# Mutational analysis of a helical minibinder against a Bacillota histidine kinase/HSP90-like ATPase domain

Target sequence: MDNIVLKIPKKSEYMSTVRLTSSAIVNMSSFNVDEIQDIKVIISEICTFFIKNIEKYTESLEITYEIHKDKVIVEVTDLNEGQLPAINELQNDMSIMIIESLADNYTFDSENKKIIFEKIKK

Starting binder sequence: SREETARAVRQLLPAFRAGRERAEEWLERNGLAGNPVAVDAALEQVVEPFMAARNQAERELEELERRRRQ

The target is a histidine kinase/HSP90-like ATPase domain-containing protein from Bacillota. The site is mostly helical and combines nonpolar residues (L20, V41, M94, M97, I98) with basic ones (R19, K40, K52), acidic ones (D34, D38, E45) and a loop from Q91 to D93. The 70-residue binder lays two helices across it.

All structures and binding outcomes described here are computational predictions, with no experimental measurement behind them. Mutations are always in the binder, and each variant is compared with its parent, the best design up to that point.

## 1. A6D+V47D

A6D+V47D is predicted to weaken binding, so the starting design remains the parent. Binder V47 packs against target R19 and V41, whereas D47 trades that packing for a hydrogen bond to target Q37 and a salt bridge to target K40, which loses its bridge to binder D40. Position 6 still rests on target M97. Burying carboxylates against nonpolar surface is probably costly, although either mutation could be responsible.

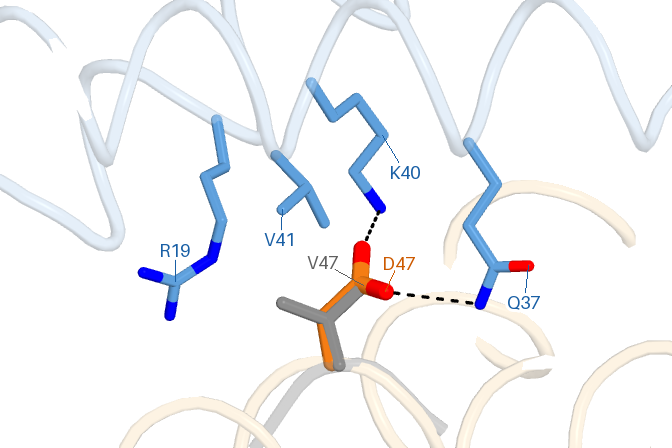
V47D near target R19, Q37, K40 and V41, with the old side chain gray, the new one orange and target residues blue. Each close-up shows one of several predicted models, with close polar atoms joined by dashes; a bond that most other predictions lack is treated as absent in the text.

## 2. R20Q+E58Y

The predicted effect of R20Q+E58Y is neutral, and the parent is retained. Binder Q20 replaces salt bridges to target D34 and D38 with hydrogen bonds to D34 and Q37, while binder R17 takes over the pairing with D38. Binder Y58 leans on target K52 instead of pairing with its charge. The new contacts may roughly offset the lost ones.

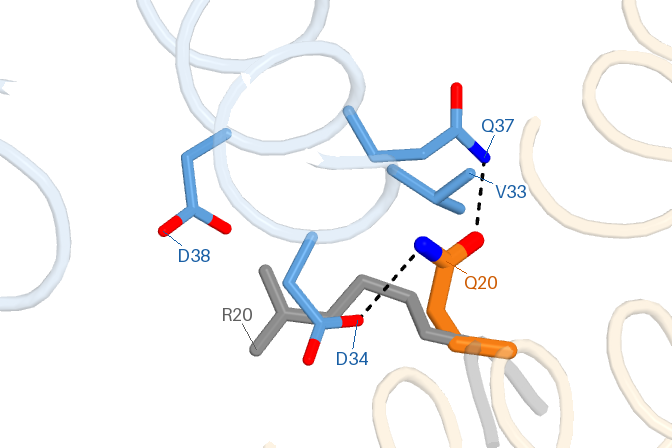
R20Q beside target V33, D34, Q37 and D38.

## 3. R2Q+R54Q

Binding is predicted to weaken with R2Q+R54Q, which is set aside. Binder Q54 hydrogen-bonds to target E45 and S95 but cannot reproduce the arginine's salt bridge to E45. Binder Q2 stays against the target loop without the former hydrogen bond to the Q91 backbone, and binder E62 loses its bridge to target K52. Poorer charge pairing is a plausible cause.

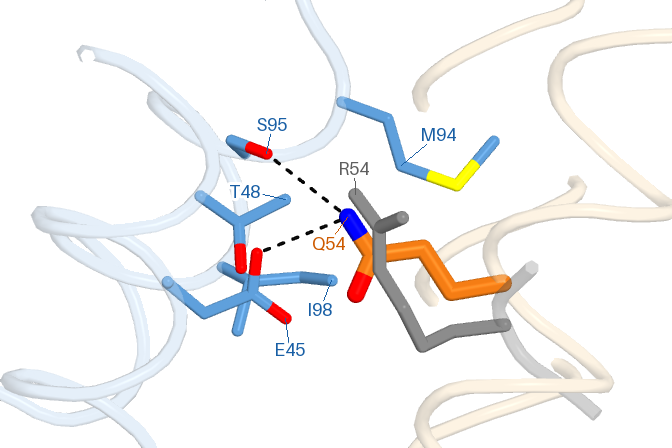
R54Q among target E45, T48, M94, S95 and I98.

## 4. E4D+D40E

E4D+D40E is predicted to strengthen binding greatly and becomes the parent. Binder E40 keeps the aspartate's hydrogen bond to target S23 and salt bridge to target K40 and, being one methylene longer, also packs against target L20. Elsewhere, binder L12 and L13 now meet target M94 and L102, respectively. Position 4 makes no lasting target contact with either side chain. Better reach at position 40 is an attractive explanation, but this pair does not isolate it.

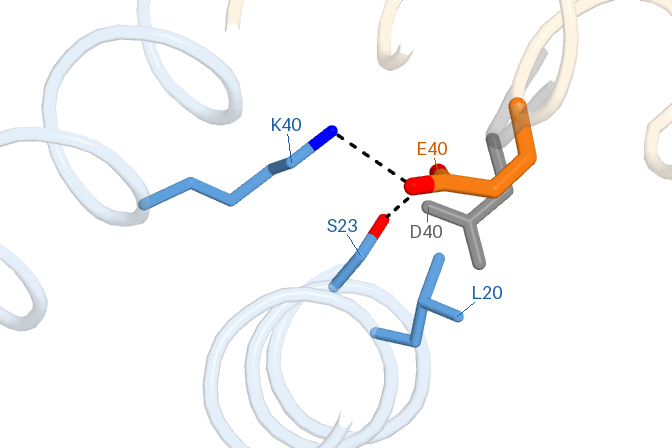
D40E with target L20, S23 and K40.

## 5. R2Y+R20V

For R2Y+R20V the predicted effect is positive, and both mutations are carried forward. Binder Y2 packs against target M97 rather than Q91, placing an aromatic ring by a flexible nonpolar side chain, and its backbone still hydrogen-bonds to target N92. Binder V20 gives up the bridges to target D34 and D38 but still touches Q37, while binder R17 pairs with D38. The new packing and replacement bridge may outweigh the losses.

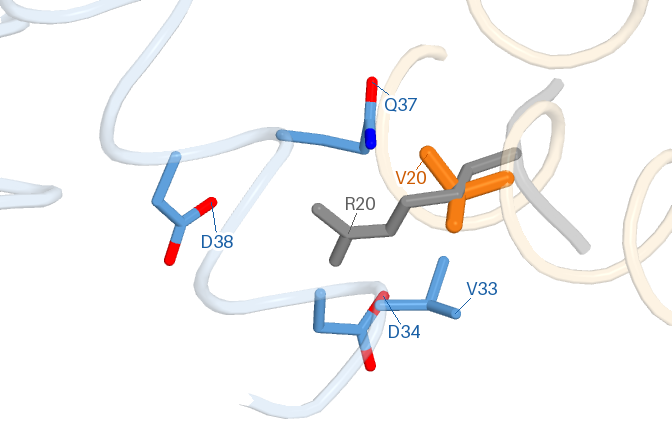
R20V facing target V33, D34, Q37 and D38.

## 6. V20M+E24S

V20M+E24S has a negative predicted effect and is not kept. The longer binder M20 reaches target D34 as well as Q37. Binder S24 leaves the interface, ending both the glutamate's packing on target V33 and its unfavorable proximity to target D34. These mixed changes do not clearly explain the decline.

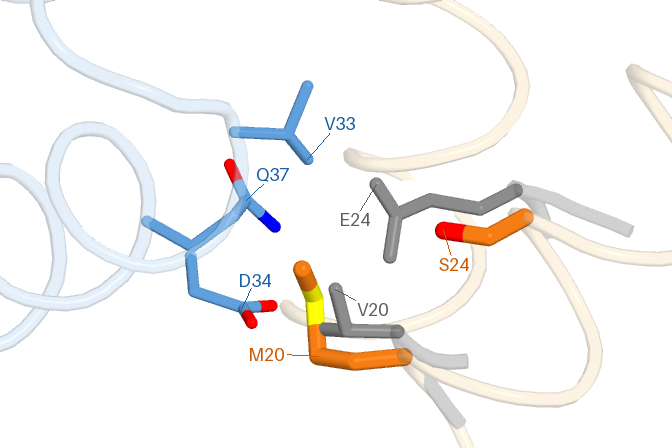
V20M+E24S near target V33, D34 and Q37.

## 7. R17N+E24N

R17N+E24N is predicted to weaken binding greatly, leaving the parent in place. Binder N17 loses the arginine's salt bridge to target D38, while binder N24 still touches target V33. The contacts alone hardly account for so large an effect. Asparagine is a poor helix former, so introducing it at both positions may destabilize the first helix.

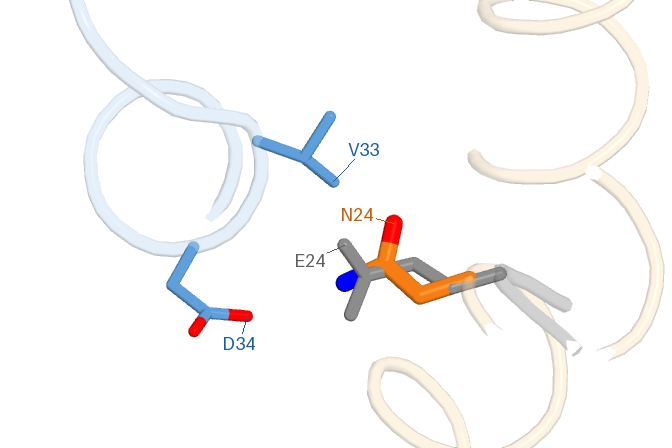
E24N next to target V33 and D34.

## 8. F16W+E24Q

Predicted binding is essentially unchanged by F16W+E24Q, and the parent stands. The larger ring of binder W16 adds target D38 and L102 to the existing contacts with Q37 and V41. Binder Q24 keeps its contact with target V33 and removes a negative charge near target D34. Broader contact and less repulsion thus bring no net predicted gain here.

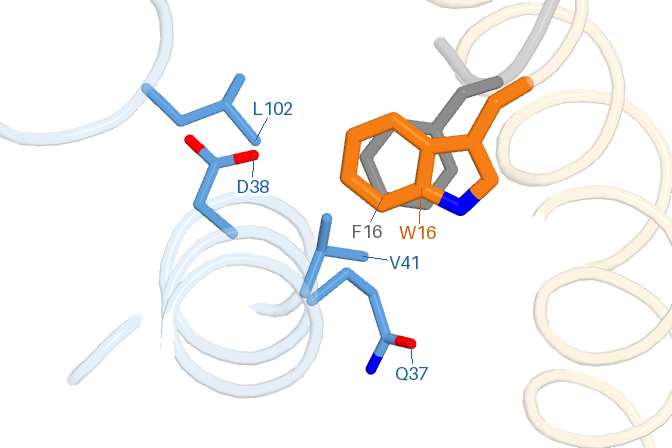
F16W against target Q37, D38, V41 and L102.

## 9. T5W+M51Q

The predicted effect of T5W+M51Q is strongly negative, and neither mutation is retained. Binder T5 sits against target N92, M94 and M97 and hydrogen-bonds to the N92 backbone. Tryptophan keeps those neighbors but loses the bond, and the links from binder Y2 to target N92 and from binder A6 to target M97 also disappear, suggesting that its bulk displaces the start of the helix. Binder Q51 only grazes target S44, where methionine packed, so both mutations may contribute.

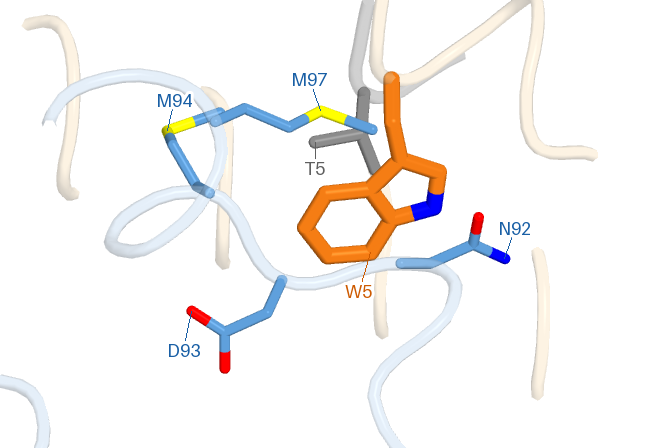
T5W beside target N92, D93, M94 and M97.

## 10. V20R+P49D

With V20R+P49D, binding is predicted to strengthen, and this variant becomes the parent. The restored binder R20 packs against target V33 and D34 and forms a salt bridge with the latter, while binder E24 no longer lies close to that acid. Position 49 has no stable target contact before or after. Removing a proline could nevertheless regularize the second helix, where binder E44 and V47 gain packing on target R19 and K40, respectively. The contributions cannot be separated here.

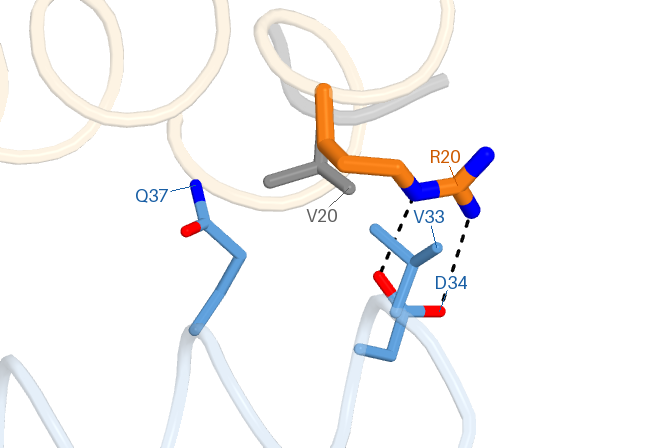
V20R with target V33, D34 and Q37.

## 11. L43D+L61F

L43D+L61F is predicted to weaken binding and is dropped. Binder D43 gains a salt bridge to target K40 and stays against Q37, but loses the leucine's packing on target V33. Binder F61 makes fuller contact with target M94, and the bridge from binder R17 to target D38 is lost. A short carboxylate at position 43 may cost more in desolvation and packing than its bridge returns.

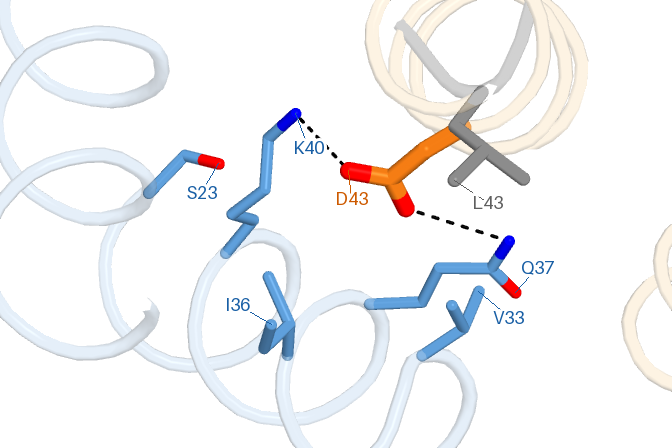
L43D among target S23, V33, I36, Q37 and K40.

## 12. R17E+E44D

R17E+E44D leaves predicted binding about level, so the parent is kept. The shorter binder D44 preserves the salt bridges to target R19 and K40 and the packing on L20. Binder E17 loses the pairing with target D38. Tolerance of this charge reversal suggests that the bridge is dispensable, and that its loss alone does not explain variant 7.

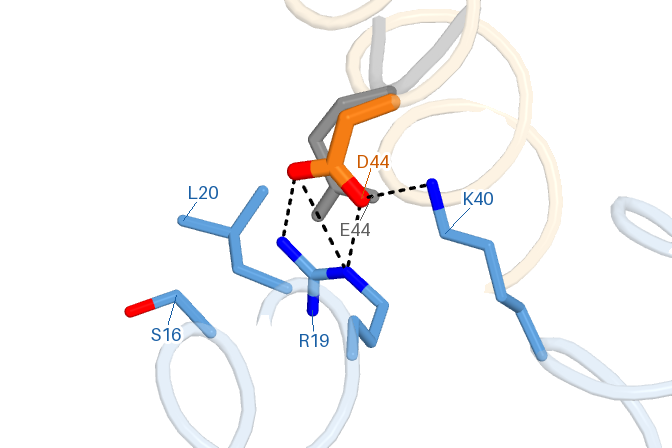
E44D near target S16, R19, L20 and K40.

## 13. Y2Q+L61V

No appreciable change in binding is predicted for Y2Q+L61V, which is not adopted. Binder Q2 packs against target Q91 instead of M97 and retains the main-chain hydrogen bond to target N92, which requires no particular side chain. Binder V61 gives up only a glancing contact with target M94.

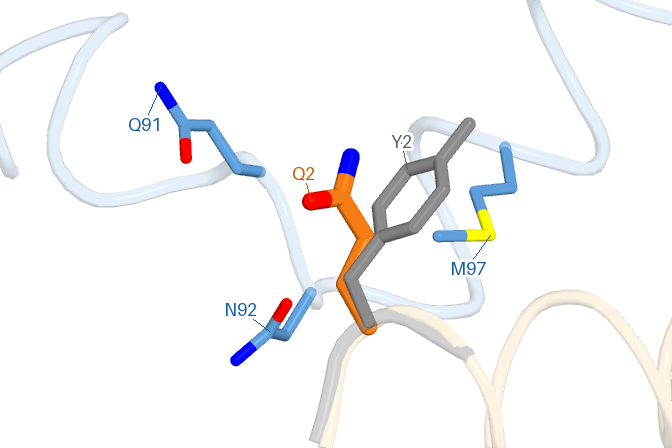
Y2Q alongside target Q91, N92 and M97.

## 14. Y2T+L43R

Y2T+L43R has a neutral predicted effect, and the parent remains. Binder T2 merely brushes the target, and binder R17 loses its bridge to target D38. Binder R43 preserves the leucine's packing on target V33 and Q37 and its backbone hydrogen bond to Q37. Arginine's long aliphatic stem can probably stand in for leucine in a way that aspartate cannot.

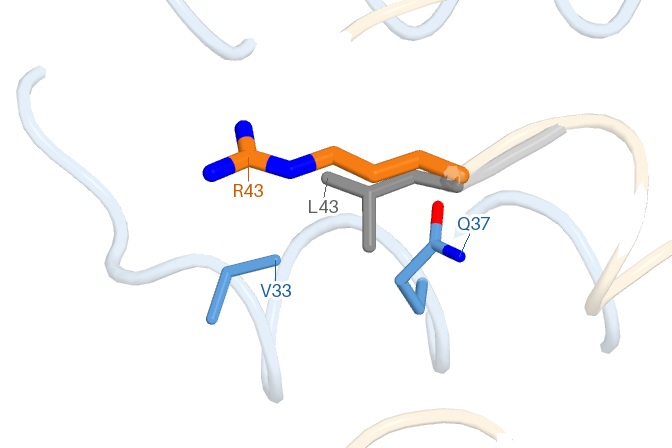
L43R against target V33 and Q37.

## 15. S1N+R17K

S1N+R17K is predicted neither to strengthen nor to weaken binding and is not carried forward. Binder position 1 remains in marginal contact with target N92. Binder K17 keeps the positive charge but not the bridge to target D38, again suggesting that this pairing matters little.

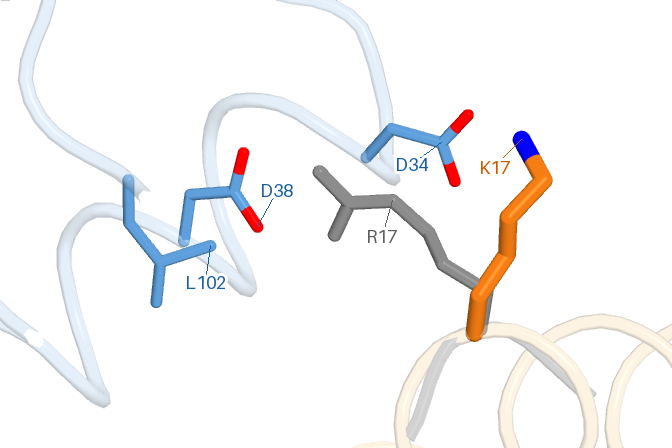
R17K with target D34, D38 and L102.

## 16. D4E+R20V

The predicted effect of D4E+R20V is negligible, so the parent is unchanged. Binder position 4 stays off the interface, and V20 exchanges the arginine's contacts with target V33 and D34 for packing on Q37. Binder E48 also loses a bridge to target R19. Unless the reversions cancel each other, this points indirectly to D40E in variant 4 and P49D in variant 10.

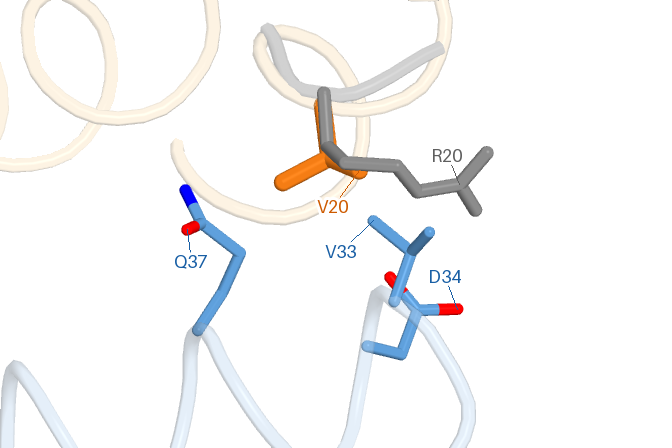
R20V near target V33, D34 and Q37.

## Best design and what the predictions favor

Variant 10 is the best overall. It differs from the start by R2Y+E4D+D40E+P49D, is predicted to bind much more strongly, and has a confidently modelled interface.

Final binder sequence: SYEDTARAVRQLLPAFRAGRERAEEWLERNGLAGNPVAVEAALEQVVEDFMAARNQAERELEELERRRRQ

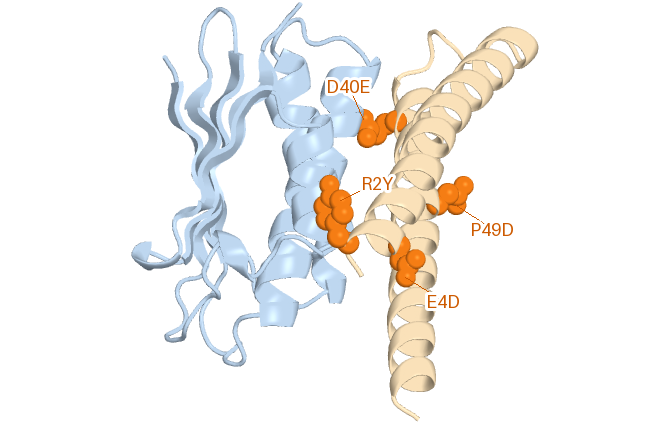
The final complex, with the target pale blue, the binder pale orange and side chains that differ from the start as orange spheres.

The predictions favor a nonpolar binder face, with A6, V9, L12 and L13 covering target M94, M97, I98 and L102, and F16, V47 and F50 gathered around target V41. Complementary charges flank it: glutamate at binder position 40 reaches target L20, S23 and K40, either acid at 44 pairs with target R19 and K40, and binder R54 meets target E45. The preferred designs also keep a small hydrogen-bonding threonine at 5, methionine at 51, and enough aliphatic length at 43 to reach target V33. Binder positions 2, 17 and 20 accept several side chains.

Because mutations come in pairs, the cautions are inferences. The predictions disfavor aspartate on the packing face (6, 43, 47), bulk at 5, glutamine at 51 or 54, short polar residues at 24, and poor helix formers such as proline or asparagine at the helical positions tested.